# Editing a minibinder against NPr

The target was the phosphocarrier protein NPr from Enterobacterales.

Target sequence: MKTHEVIIRSEEGLHARPAADFVDKSISFTSKITLEKDGEIFNAKSITSVLSMGACKNDKIIIMADGADEAFAIADLTSLLNAVE

Starting binder sequence: GIDALEARIKRAVRRYRRRAPEIRSPRIRRKYLFHLRDGADAMEIFVRIVRRKQADGSATRASVQFAFDDAELLYRFFERKMESIRAEGRAAN

In silico complex, binder last:
């Protein structure tokens, strides 16, 4: 299992389009992928779960990946969240 | 099914786009148009995900149903967001 913390920098937060891109990428991995915000756990492969997280600018999000491709999942998903404008 | 959901999504997006001038505040109208495009793009991505799973011979029936249900909930989320912004626009008028 691997984890990595990302801070949301976008003024609009993790809004619908980047959230959908994130979920689409998450689905491409076989690893179990979850997100944590303020102690609450969300399913990275569900758009409604990710949107319900309500991630805003400056929120800390922990990406957790557990599986054969966990290292690739962490790298790609971190890059995606860092690119959210 | 997914074809009916997609048609419903497209009609809703067109309807909300036509109503943008009802919001008199330029700031709130810009917010409205941003979220309209943002939500439309997100829903388009999910329609493609559902279709991809339906075409995938190895996908389970439960997995396809989960993706379809998620797309429907995304559509309802989009409607709630757009109506919230419209209410904000009315309060500012």

None of these binders was made or assayed, so all structures and effects on binding are computed predictions.

## F34->L and A42->E

With F34->L and A42->E in the binder, predicted affinity decreased sharply. In the starting design, the first baseline, F34 lay against target E12 and H15, and A42 against target A16. The variant could not be placed reliably on NPr. Glutamate may have crowded a snug alanine site, although the two effects could not be separated.

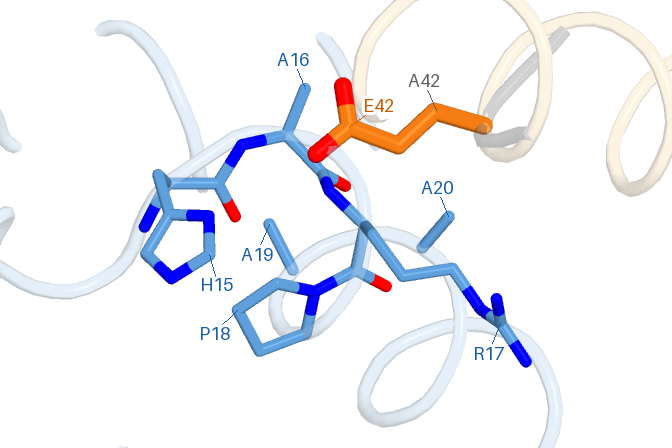
A42->E near target A16 and R17, overlaid on the baseline pose, with the old side chain gray, the new one orange and target residues blue. Throughout, dashed lines are the polar contacts of just the one model drawn; some don't hold up in repeat predictions, and the text doesn't count them.

## F46->R

F46->R was computed to be highly unfavorable. The binder's ring had rested on target V23 and I47, and without it no dependable complex emerged. Burying a charge against these hydrophobic side chains was probably too costly.

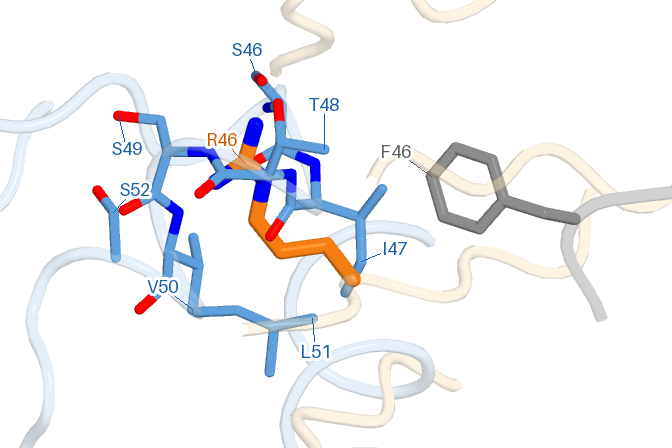
F46->R near target I47 and L51, overlaid on the baseline pose.

## F34->Y and L73->G

Together, F34->Y and L73->G greatly increased predicted affinity. Y34 stayed against target E12 and formed a hydrogen bond to H15. G73 only grazed target T48, which leucine had leaned on, while binder D70 gained a hydrogen bond to the T48 backbone. Removing bulk may have let helix 3 settle closer, though either edit could have contributed. This variant became the baseline.

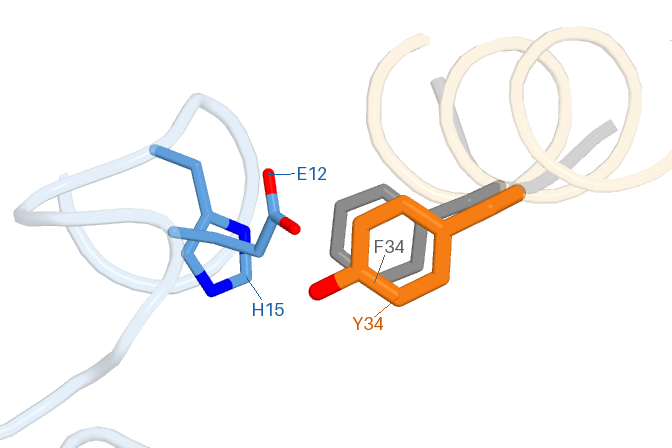
F34->Y beside target E12 and H15.

## D41->W and I49->H

Predicted affinity decreased with D41->W and I49->H. Tryptophan still touched target R17 but could not reproduce aspartate's salt bridge, and H49 kept contact with target I27 while losing D24. Binder I45 also lost target R17. New contacts from binder Y34 to target H15 and binder F46 to target A20 apparently did not compensate, and the baseline stayed.

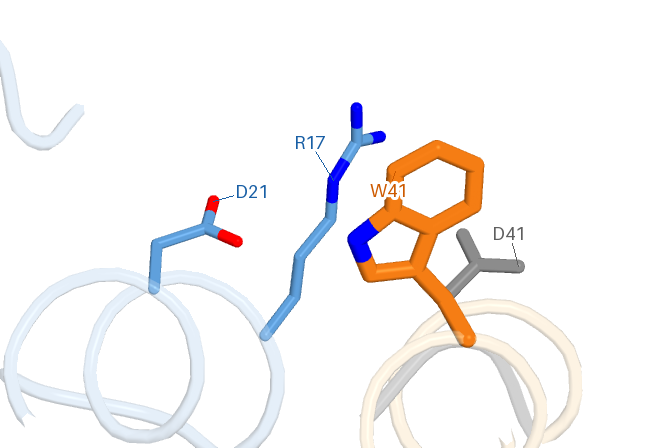
D41->W beside target R17 and D21.

## F66->H and G73->T

The pair F66->H and G73->T was computed to be strongly unfavorable. Binder F66 had covered target S46, with G73 just brushing T48, but the variant had no trustworthy binding position. A branched threonine might have obstructed the close approach to T48, though histidine's share was unknown.

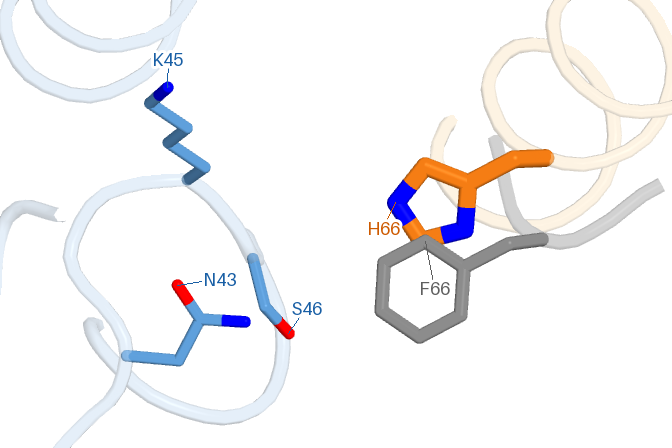
F66->H near target N43, K45 and S46.

## D38->L and G73->Q

A large decrease in predicted affinity followed D38->L and G73->Q, and the complex became uncertain. Binder D38 had hydrogen-bonded to target H15 and the backbone of A16 and R17. Carboxylates suit the exposed backbone NH groups at a helix's start, whereas leucine's side chain accepts no hydrogen bonds. Glutamine also restored bulk near target T48, so both edits were suspect.

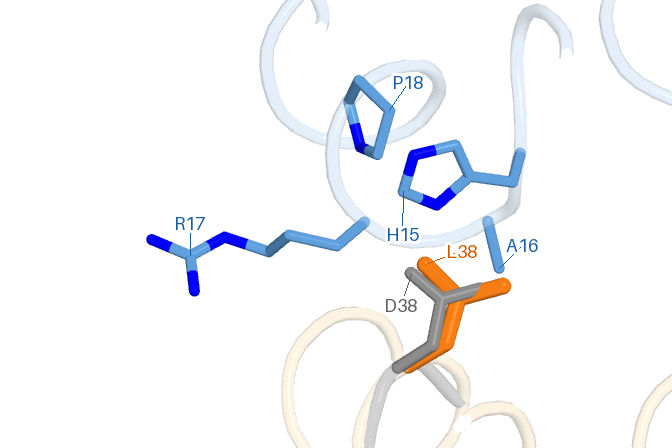
D38->L near target H15, A16 and R17, overlaid on the baseline pose.

## K53->R and F66->L

K53->R and F66->L left predicted affinity essentially unchanged. Arginine, like lysine, only skimmed target I27. Leucine lost the ring's contact with target S46, suggesting that this contact was dispensable. Neither edit was carried forward.

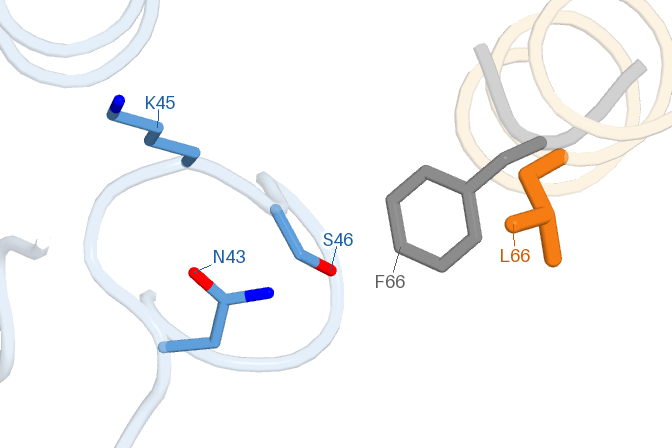
F66->L near target N43, K45 and S46.

## S25->D and Y34->F

Combining S25->D with Y34->F was computed to be highly favorable. Binder position 25, in a loop, had no lasting target contact before or after. F34 again lay against target E12 and H15, giving up tyrosine's hydrogen bond, and binder I49 lost target I27. These contacts did not explain the gain, but the tyrosine was evidently unnecessary. This became the baseline, carrying D25 and G73.

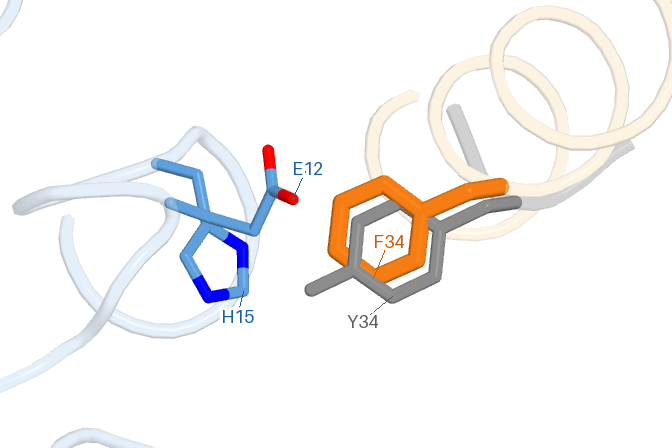
Y34->F beside target E12 and H15.

## D41->E and D70->L

Predicted affinity decreased steeply with D41->E and D70->L. Glutamate preserved the salt bridge to target R17. Leucine, however, only brushed target K45, S46 and I47, losing aspartate's hydrogen bonds to S46, T48 and the backbone of I47 and T48. Binder D38 and F66 also loosened from target R17 and S46, respectively, although binder F46 reached target A20. The lost hydrogen bonds were the likelier cause.

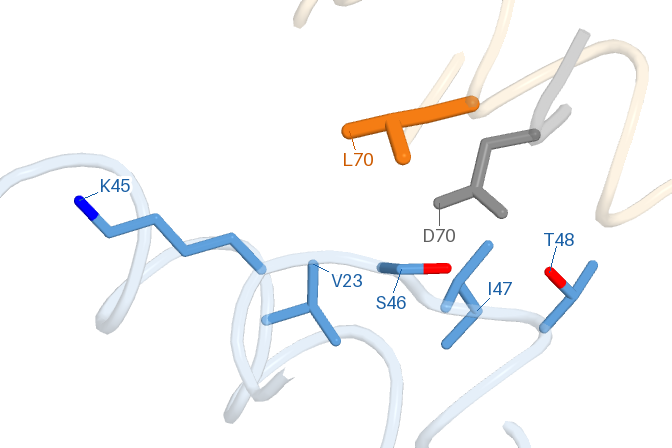
D70->L near target K45, S46, I47 and T48.

## F34->Q

F34->Q was computed to be about neutral. Glutamine made no persistent target contact, so the ring's contacts with target E12 and H15 appeared to contribute little. The baseline kept F34.

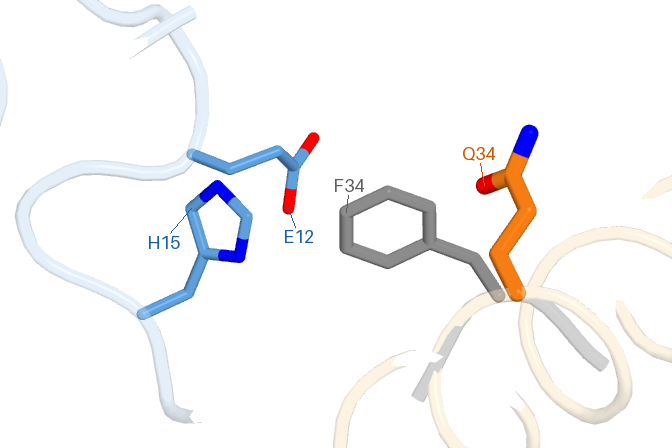
F34->Q near target E12 and H15.

## D70->H

On its own, D70->H decreased predicted affinity by a wide margin. Histidine still touched target S46 and I47 and hydrogen-bonded to S46, but the bonds to T48 and the backbone vanished. Binder I45 lost target R17, and binder F66 lost target S46. One polar contact apparently could not replace a compact carboxylate accepting several hydrogen bonds at once.

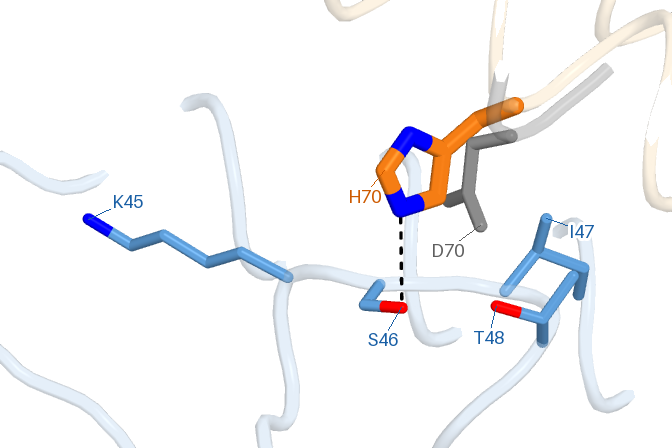
D70->H beside target S46, I47 and T48.

## A42->S and D70->V

A42->S with D70->V was computed to be very unfavorable, leaving no reliable bound arrangement. Valine could not supply aspartate's hydrogen bonds around target S46 through T48, consistent with the other replacements at binder position 70. Serine added polarity where alanine had met target A16, but its own effect was unresolved.

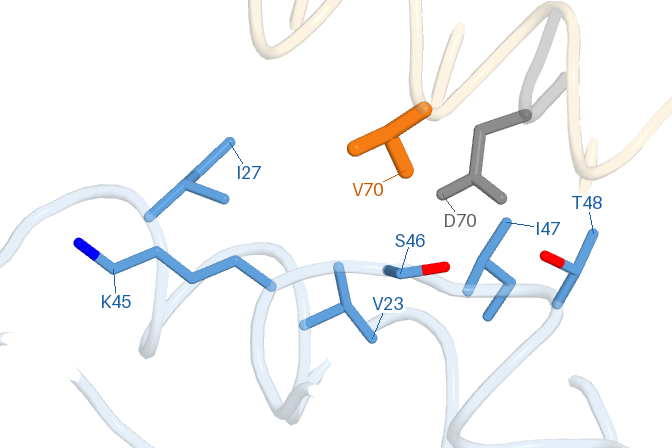
D70->V near target S46, I47 and T48.

## D41->E and L74->R

Introducing D41->E and L74->R brought a major decrease in predicted affinity, and the binder's placement became doubtful. Glutamate had previously maintained the salt bridge to target R17, so suspicion fell mainly on arginine, which put a charge where leucine had covered the hydrophobic target I47.

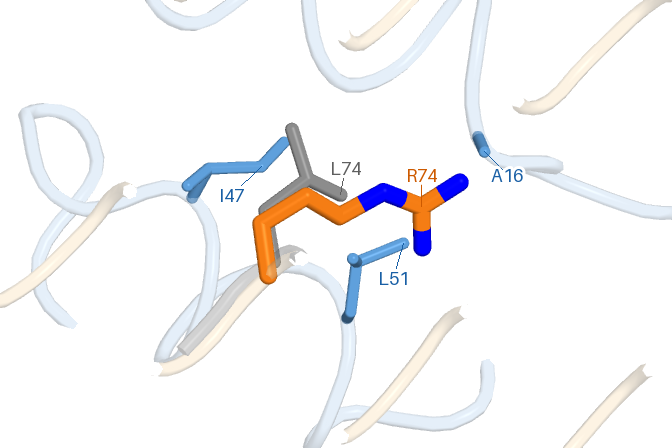
L74->R near target A16, I47 and L51, overlaid on the baseline pose.

## D38->L and F46->R

D38->L plus F46->R was computed to be severely unfavorable, with no credible docking. The pair removed both the hydrogen-bond acceptor facing target H15 through R17 and the ring against target V23 and I47. Since F46->R alone had been enough to unsettle the complex, this revealed little about D38.

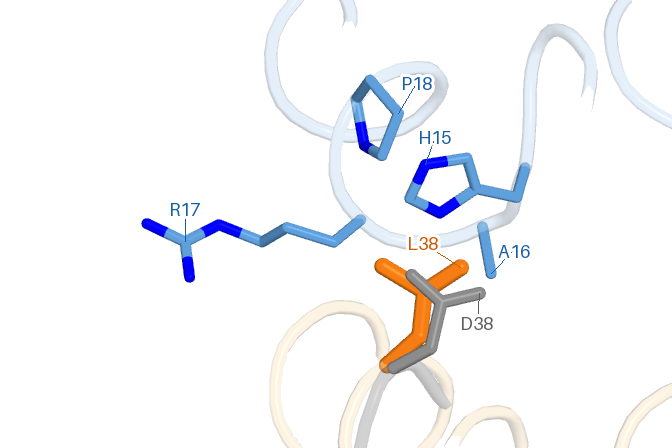
D38->L near target H15, A16 and R17, overlaid on the baseline pose.

## D38->L and I45->K

Predicted affinity decreased drastically with D38->L and I45->K, and no convincing complex formed in the model. Binder I45 had lain against target R17 and A20, where lysine might have been repelled by the arginine. Leucine again removed D38's hydrogen-bonding group, but was never tried alone.

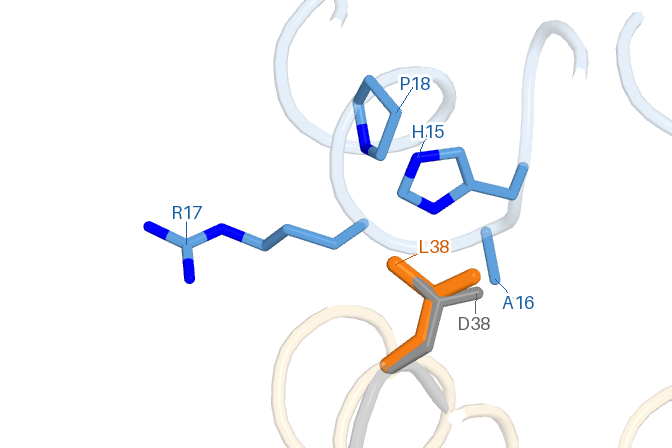
D38->L beside target H15 through P18, overlaid on the baseline pose.

## F77->M

F77->M increased predicted affinity. Phenylalanine had contacted only target L51, whereas methionine reached both L51 and T48. Its flexible, nonpolar chain probably followed this surface better than a rigid ring. The edit was kept.

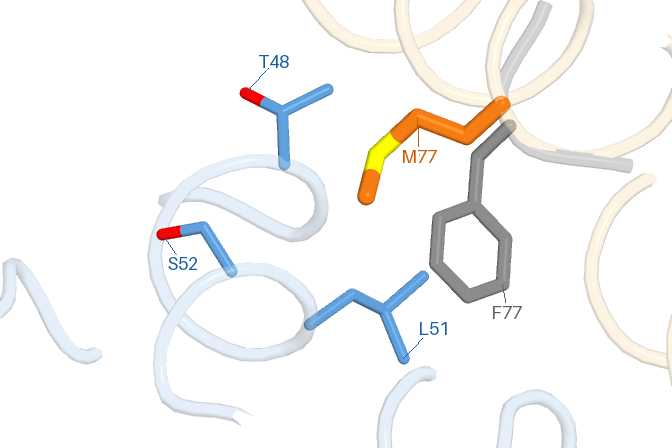
F77->M beside target T48, L51 and S52.

## The resulting design

The F77->M variant was the best overall. It differed from the start by S25->D, L73->G and F77->M, with much higher predicted affinity and a confidently modelled interface.

Final binder sequence: GIDALEARIKRAVRRYRRRAPEIRDPRIRRKYLFHLRDGADAMEIFVRIVRRKQADGSATRASVQFAFDDAEGLYRMFERKMESIRAEGRAAN

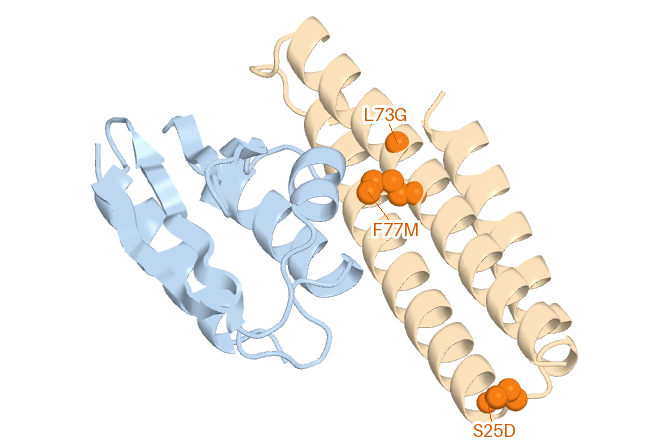
The whole final complex, with the target pale blue, the binder pale orange and side chains that differ from the start as orange spheres.

## What NPr wants from a binder

The predictions favored two binder aspartates as polar anchors: D70 against target S46 through T48, and D38 against target H15 through R17. The evidence was firmer for D70, where even histidine alone was costly. Alongside them, the predictions favored hydrophobic side chains: F46 against target V23 and I47, probably L74 against I47, and a flexible M77 against T48 and L51.

Combined edits more tentatively supported small residues at binder positions 42 and 73, nonpolar ones at 45 and 49, and an acid at 41 near target R17, although that salt bridge was absent from the final model. Binder R52 paired with target D24 but was never varied, and D25's role remained unexplained. Binder positions 34, 53 and 66 tolerated some change.

The models argued against replacing either anchoring aspartate, adding charge at binder positions 42, 45, 46 or 74, and restoring bulk at position 73 beside target T48.